# Fitting a minibinder to a bacterial lyase

We begin with a tyrosine, which sits beside a phenylalanine in a loop near strands rich in valine, isoleucine and leucine. It belongs to our target, a dimethylsulfonioproprionate lyase family protein from the Acinetobacter calcoaceticus/baumannii complex.

Here is the target: MTESNINNLFSGFEKIDFNFQFAHDGNAKIYNYRKWNASSLSYFNFIDFVILPPNSSIGYHCHSEFDEEVYVIISGKGIMKVNNYEFEVKTGDVIVNPPNNCHGLTNKSSEEIKLVVLDACDRRLNKNVKK

And here is our 84-residue starting minibinder: MKELEKIIKFEIEAIRAVVEIIRAIYEEFPGVDKEKIKKVISVVKKGAEPLLKIAEENLGNPVIRSMRKDLEDLINSLDNLEKQ

Backbone model:
């Protein structure tokens, strides 16, 4: 792999044809592109590429006992909330949101946040909790 | 059977993307919190293991047999990244 291919992964955000939309009743629209929307047998539900403009958010929301979500902060900084804990996140940070948890991400800075979201579901637990 | 092939292929593509993202992070941000990267690796490996088991149950299908090898190779890549 050449250096230009690696650098293009992070610079490729500008080439994505984003949807400009609200996320989970956030306070302002964000840019979202969903790649790989899986069937019920796959562990991954989706991979999202996301840009949060200044003063926008992914609204606080809760996942089922089977969903696990990972945020990878590519650039920028923000305030992450996981359940009742708020903490700062910055470029290079990885936030793992376990099942049965609630989370949100707010950009109170003057710069964009760029992140990748990995959403996954343990299909074995879904089979075991059919009620 | 074609549906199972599509599901396993999608998971392989997702795992490969994660491997490439982690390699890019290590290249661009050598001071990254590697403990959090290990957590991402753990999540991805949890996803790969059930599909590896399903692939092992379908080795009569040569496409799935080949994809099982691909999954094993990706898990090895994740293990190597975890050791960095």
């Amino acid at each position: 792999m050449t250096e230009s291919n690696i650098n293009n992964l992070f610079s490729g955000f500008e080439k994505i044809d984003f949807n400009f939309q609200f996320a989970h009743d956030g306070n302002a629209k964000i840019y979202n592109y969903r790649k790989w929307n899986a069937s019920s047998l796959s562990y991954f539900n989706f991979i999202d590429f996301v840009i949060l403009p200044p003063n926008s958010s992914i609204g606080y929301h809760c996942h089922s006992e089977f969903d696990e979500e990972v945020y990878v902060i590519i650039s920028g900084k923000g305030i992450m909330k996981v359940n009742n804990y708020e903490f700062e996140v910055k470029t290079g940070d990885v936030i793992v949101n376990p099942p049965n948890n609630c989370h949100g991400l707010t950009n109170k800075s003057s710069e964009e946040i760029k992140l990748v979201v990995l959403d996954a579901c343990d299909r074995r637990l879904n089979k075991n909790v059919k009620k | 059977m074609k549906e199972l092939e599509k599901i396993i292929k999608f998971e392989i593509e997702a795992i490969r993307a994660v491997v490439e993202i982690i390699r890019a992070i290590y290249e661009e941000f050598p001071g990254v919190d590697k403990e959090k990267i290990k957590k991402v690796i753990s999540v991805v490996k949890k996803g790969a293991e059930p599909l590896l088991k399903i692939a092992e149950e379908n080795l009569g299908n040569p496409v799935i047999r080949s994809m099982r090898k691909d999954l094993e190779d990706l898990i090895n890549s994740l293990d190597n990244l975890e050791k960095q």

All the structures and binding outcomes here are computed rather than measured. Each step mutates the best binder so far, which we call the template. At the outset, the binder cannot be placed reliably on the target.

## Step 1: I25->A, K36->G, K46->R

Together, I25->A, K36->G and K46->R leave predicted affinity about the same. Two helical side chains shrink and another keeps its positive charge, but no dependable pose emerges. We keep the template.

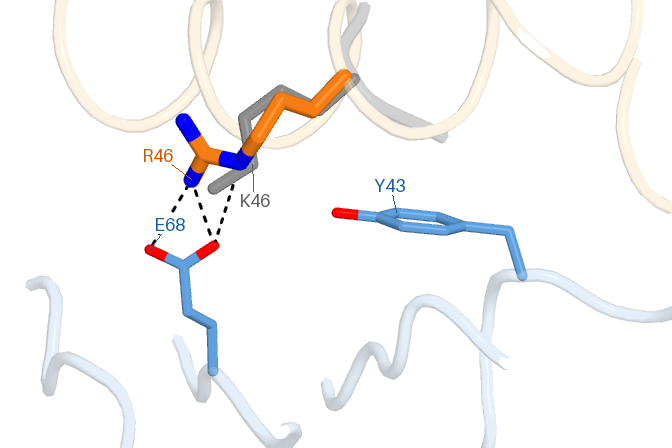
K46->R is shown near target Y43 and E68, with the old side chain gray, the new one orange and target residues blue. In every panel, a dashed line is a polar contact in that particular model; a bond that most other predictions lack is treated as absent in the text.

## Step 2: V43->I, G47->F

V43->I with G47->F is computed to be roughly neutral. Helix 2 gains hydrophobic bulk, yet the binder's placement remains uncertain, and the template stays.

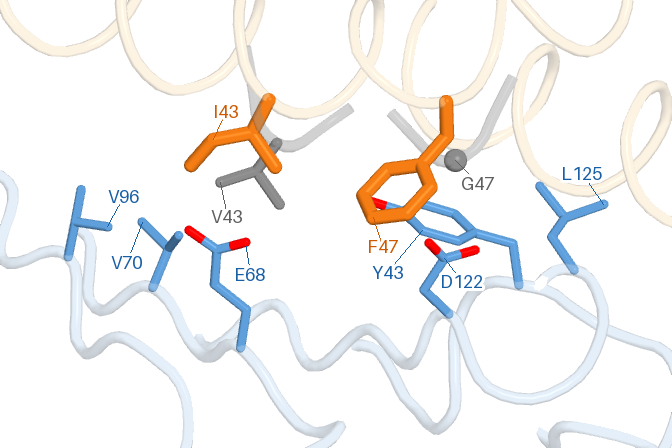
V43->I and G47->F appear with target Y43, E68, V70 and V96.

## Step 3: F10->W, E11->M, K39->F

With F10->W, E11->M and K39->F, predicted affinity is lower. Two charges give way to nonpolar groups, but we have no trustworthy contacts to explain the decline. We discard these mutations.

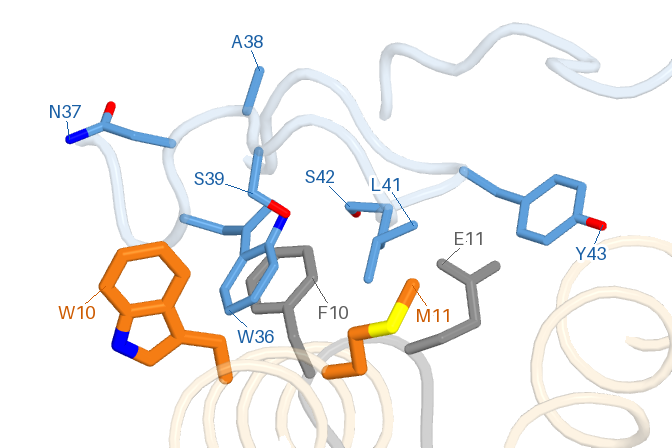
F10->W and E11->M appear with target W36, N37, S42 and Y43.

## Step 4: I21->L, V40->F, V43->I

The combination of I21->L, V40->F and V43->I is far superior by the score. A credible pose now appears. Binder L21 rests against target L9, and binder F40 covers target V70 and L118. Binder I43 meets target E68 and hydrogen-bonds through its backbone to target Y43.

Burying the nonpolar strands under an aromatic ring plausibly helps, although no mutation is tested alone. All three enter the template.

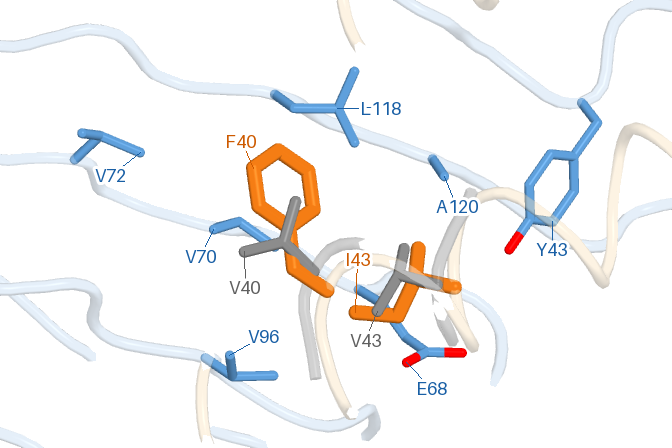
V43->I and V40->F appear with target Y43, E68, V70 and L118.

## Step 5: A14->F, V32->K, K46->D

A14->F, V32->K and K46->D are computed to be strongly unfavorable. The pose becomes unreliable. In the template, which we keep, A14 touches target F44, V32 grazes target G92 and V94, and K46 forms a salt bridge with target E68. Phenylalanine may crowd the first site, while aspartate could repel the target glutamate.

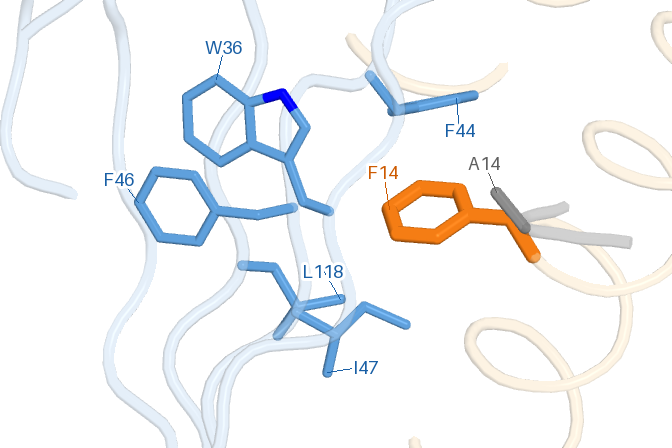
A14->F is drawn among target W36, F44, I47 and L118.

## Step 6: F29->H, N58->Y

Predicted affinity is much lower with F29->H and N58->Y. In the binder's loop, histidine retains contact with target T91 and G92 but loses target F10 and I74. Binder position 58 makes no lasting contact before or after. Binder L21 and F40 both gain target V72, so the contacts leave the cause unclear. The template stands.

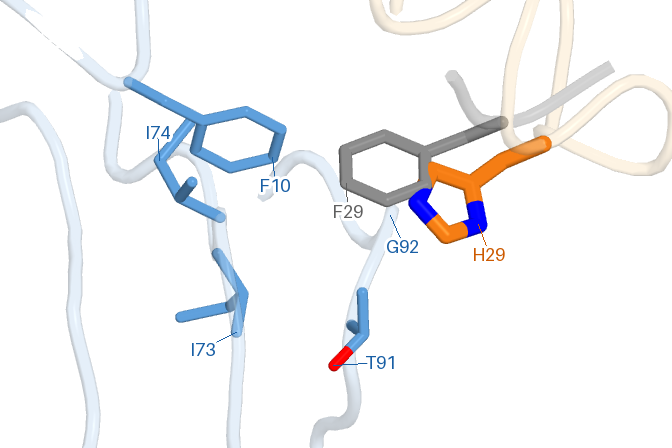
F29->H is drawn with target F10, I74, T91 and G92.

## Step 7: A14->I, E20->S

With A14->I and E20->S, predicted affinity is higher. Where alanine reaches only target F44, isoleucine also reaches I47, suggesting that it fills spare hydrophobic space. Binder position 20 lets go of target I6, and binder F10 picks up target N37. Either mutation could contribute, and we carry both forward.

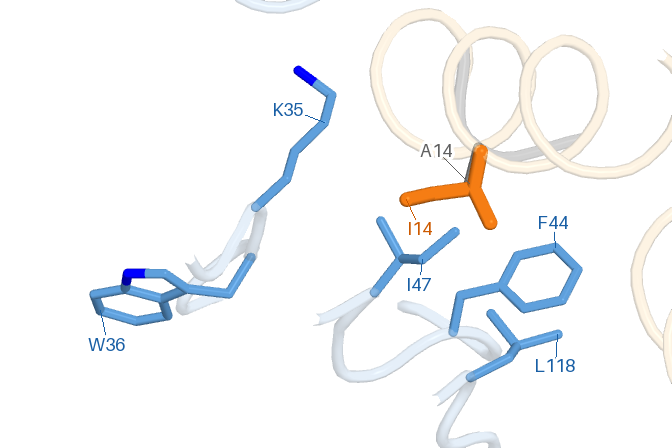
A14->I is shown beside target F44, I47 and L118.

## Step 8: E11->A, E13->H, I54->N

The variant with E11->A, E13->H and I54->N is far inferior by the score. It has no convincing placement, so consider what it removes. Binder E11 hydrogen-bonds to target S42 and the backbone of Y43 and F44, while binder E13 forms a salt bridge with target K35.

Alanine cannot replace those side-chain hydrogen bonds. Binder I54 has no regular target partner, but might support the fold. We keep the template.

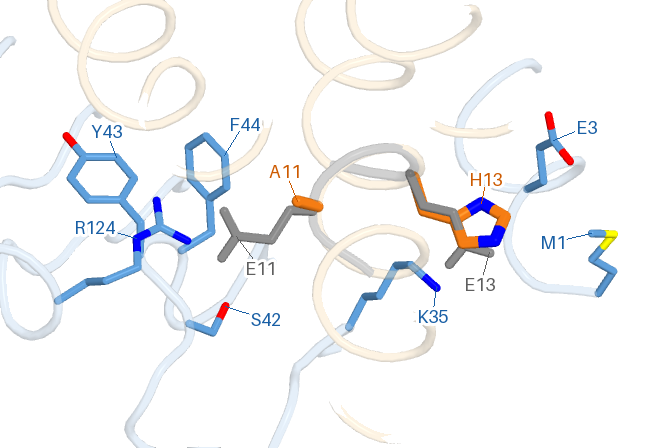
E11->A and E13->H are laid onto the template's pose, near target K35, S42, Y43 and F44.

## Step 9: K6->R, L51->T

K6->R with L51->T is computed to be very unfavorable. The pose is again uncertain, and the contacts offer little explanation: binder K6 only brushes target N37, and binder L51 has no consistent partner. Threonine might weaken the binder's own helix packing. Neither mutation stays.

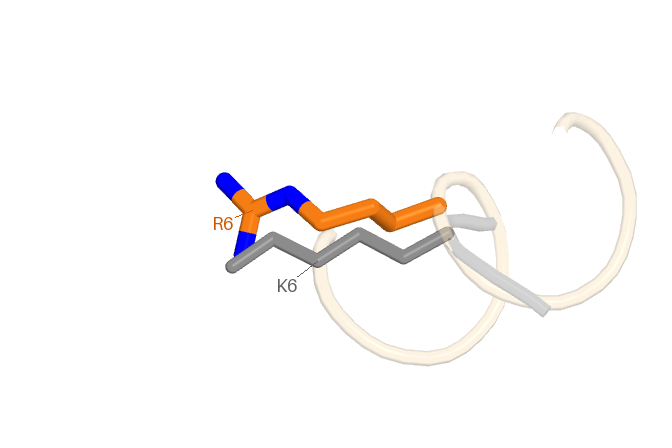
K6->R is laid onto the template's pose, with no target residue close enough to draw.

## Step 10: F10->L, R16->I, F29->M

For F10->L, R16->I and F29->M, predicted affinity is far lower. No reliable pose remains. In the template, F10 spans target K35, W36, N37, S42 and F44, F29 meets target F10, T91 and G92, and binder R16 makes no sustained contact. Losing two broad rings may be the cost. We set this variant aside.

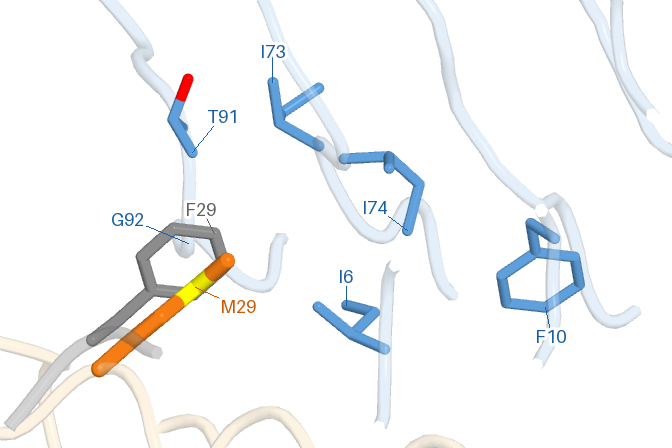
F29->M appears with target F10, I74, T91 and G92.

## Step 11: E3->T, I14->L, I25->L

E3->T, I14->L and I25->L make a design that is greatly inferior by the score. Its position on the target is unresolved. The template's E3 skims target S39, its I14 contacts target F44 and I47, and its I25 contacts target V72. Altered branching might disturb that fit, but we cannot single out a cause. The template is unchanged.

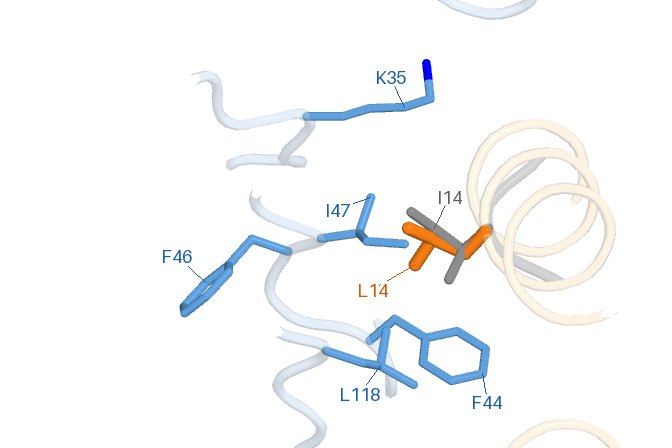
I14->L is laid onto the template's pose, beside target F44, I47 and L118.

## Step 12: E11->H, E13->D, I14->E

Taken together, E11->H, E13->D and I14->E are computed to be highly unfavorable. Without a dependable pose, we reason from the template, which we retain. Histidine may disrupt the hydrogen bonds to the target loop, aspartate may fall short of target K35, and glutamate would put a charge against nonpolar target F44 and I47.

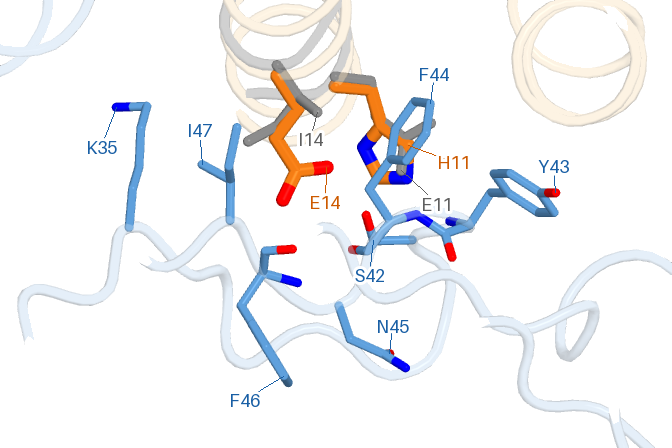
I14->E and E11->H are laid onto the template's pose, near target S42, Y43, F44 and I47.

## Step 13: F29->H, I37->V, P50->Y

With F29->H, I37->V and P50->Y, the design is superior by the score. Where proline has no stable contact, binder Y50 lies against target Y43 and R123 and hydrogen-bonds to the backbone of target L41. Binder H29 keeps target T91 and G92, and position 37 still just grazes target V94.

Some contacts go: binder F10 leaves target S42, binder A24 leaves target F10, and binder I43 loses its backbone hydrogen bond. Tyrosine, offering both a ring and a hydroxyl, is the likeliest contributor, and removing proline may steady helix 2. All three mutations join the template, including the histidine we discarded in step 6.

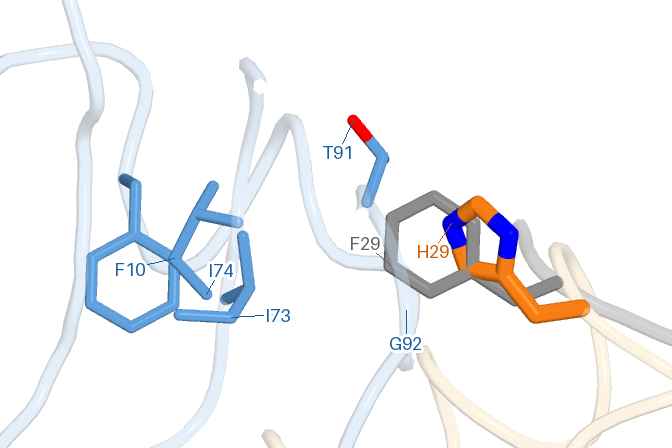
F29->H is shown near target F10, I74, T91 and G92.

## Step 14: I14->L, S20->E, K36->A

I14->L, S20->E and K36->A give lower predicted affinity. Binder L14 still meets target F44 and I47, binder A36 still meets target V94, and binder E20 reaches target L9. Elsewhere, binder I7 and F10 lose target S39 and N37 respectively, and binder E11 loses its bond to the target Y43 backbone. A small shift of helix 1 could be responsible. We keep the template.

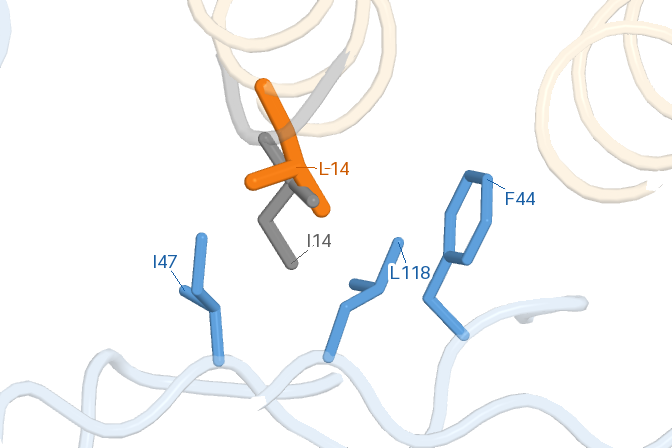
I14->L appears with target F44, I47 and L118.

## Step 15: A17->T, L21->H, E27->L

The set A17->T, L21->H and E27->L is far inferior by the score. Binder T17 gains target F10 and I47, while binder H21 trades target L9 and V72 for F10 and I74, keeping V116. Position 27 loses a faint touch on target N5. Binder I25 also leaves target V72, and binder Y50 leaves target R123.

Polar groups probably pay to shed water on this greasy surface. None of these mutations is kept.

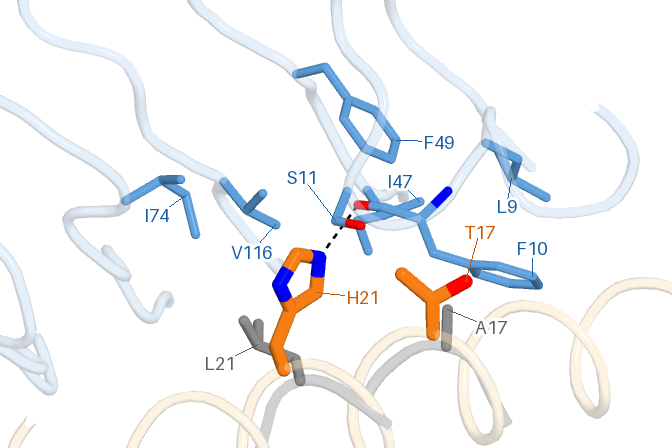
L21->H and A17->T are drawn with target L9, F10, I47, I74 and V116.

## Step 16: I14->L, K36->A, K53->E

Predicted affinity is essentially unchanged by I14->L, K36->A and K53->E. Binder L14 adds target L118, binder A36 keeps target V94, and binder E53 and K46 gain salt bridges to target R124 and E68 respectively. Among the losses are binder E11's bond to target S42 and binder L21's contact with target V116.

Gains and losses may cancel, and leucine at 14 seems tolerable in this company. The template stays.

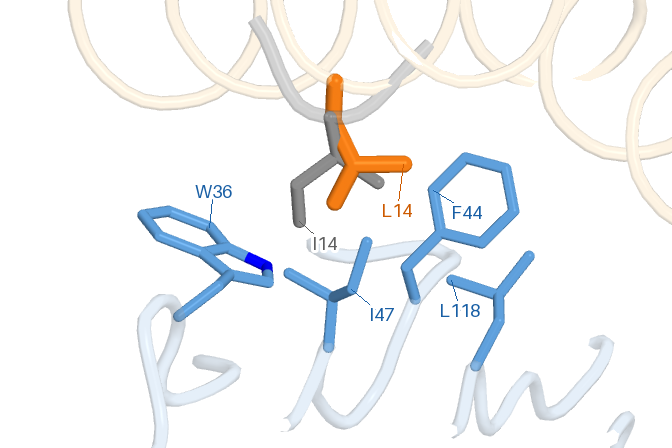
I14->L is shown among target W36, F44, I47 and L118.

## Step 17: F10->L, I14->A, Y50->R

F10->L, I14->A and Y50->R are computed to be strongly unfavorable. Binder L10 holds only target W36, and binder A14 scarcely reaches target I47. Binder R50 meets target Y43 and R124 but lacks tyrosine's bond to target L41. Binder E11 also loses its bonds to the target backbone, perhaps because smaller neighbors support it less well. We retain the template.

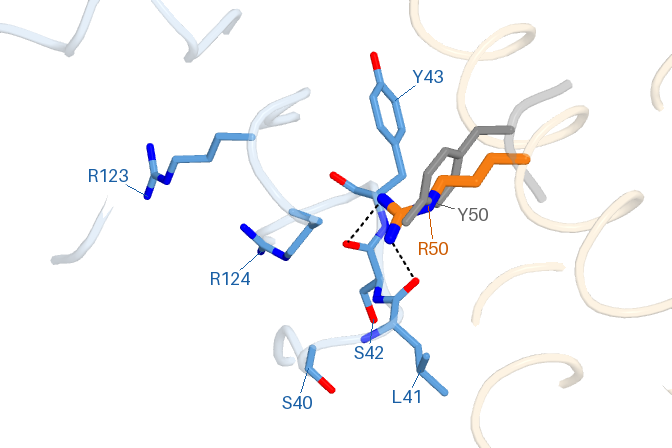
Y50->R appears with target L41, Y43, R123 and R124.

## Step 18: F10->E, E11->D

With F10->E and E11->D, predicted affinity is lower. Binder E10 merely brushes target W36. Binder D11 keeps the hydrogen bond to target S42 but loses those to the Y43 and F44 backbone, plausibly because aspartate is one carbon shorter. Binder Y50 also loses target L41 and R123. Neither mutation is adopted.

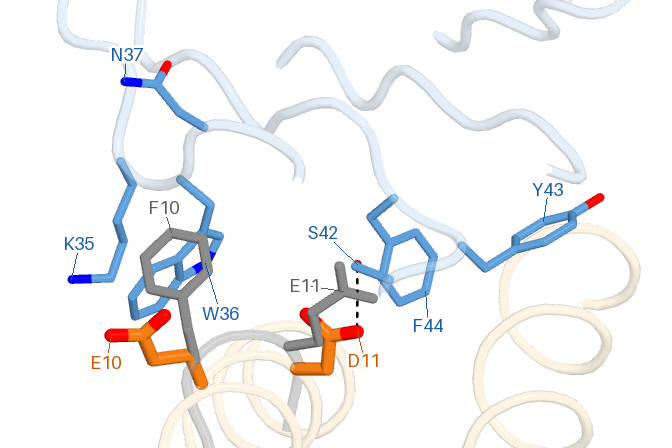
E11->D and F10->E are drawn with target W36, S42, Y43 and F44.

## What this target wants

The best design is the template from step 13, far superior to the start by the score and with a confidently predicted interface. It carries A14->I, E20->S, I21->L, F29->H, I37->V, V40->F, V43->I and P50->Y.

Its sequence is: MKELEKIIKFEIEIIRAVVSLIRAIYEEHPGVDKEKVKKFISIVKKGAEYLLKIAEENLGNPVIRSMRKDLEDLINSLDNLEKQ

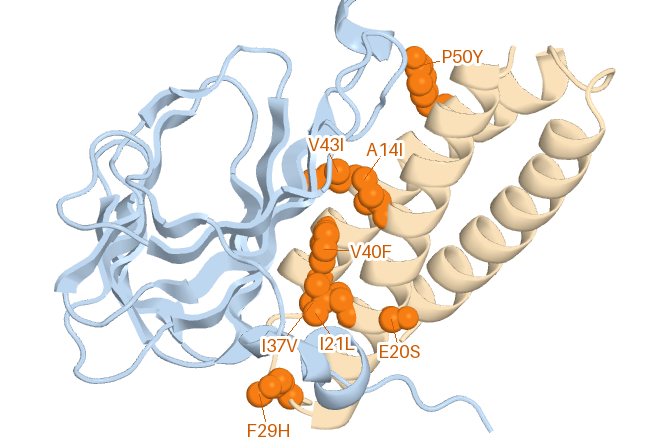
The final complex shows the target in pale blue and the binder in pale orange, with side chains that differ from the start as orange spheres.

Because the mutations come in groups, our lessons for single positions are inferences. The predictions favor hydrophobic cover for the target's strands: an aromatic at binder position 40 over target V70, V72 and V94, with aliphatic side chains at 21 and 25 beside it. At 14, they favor a medium-sized nonpolar residue such as isoleucine against target F44 and I47. Binder I43 adds contact with target E68.

Around the target's loop, they favor rings and well-placed hydrogen bonds. That means phenylalanine at binder position 10 against target K35, W36 and N37, glutamate at 11 reaching target S42 and the neighboring backbone, and tyrosine at 50 against target Y43, the tyrosine we began with.

They disfavor combinations that remove the ring at 10 or 50, shorten or replace the glutamate at 11, put a charge or a bulky ring at 14, or bring polar groups to 17 and 21.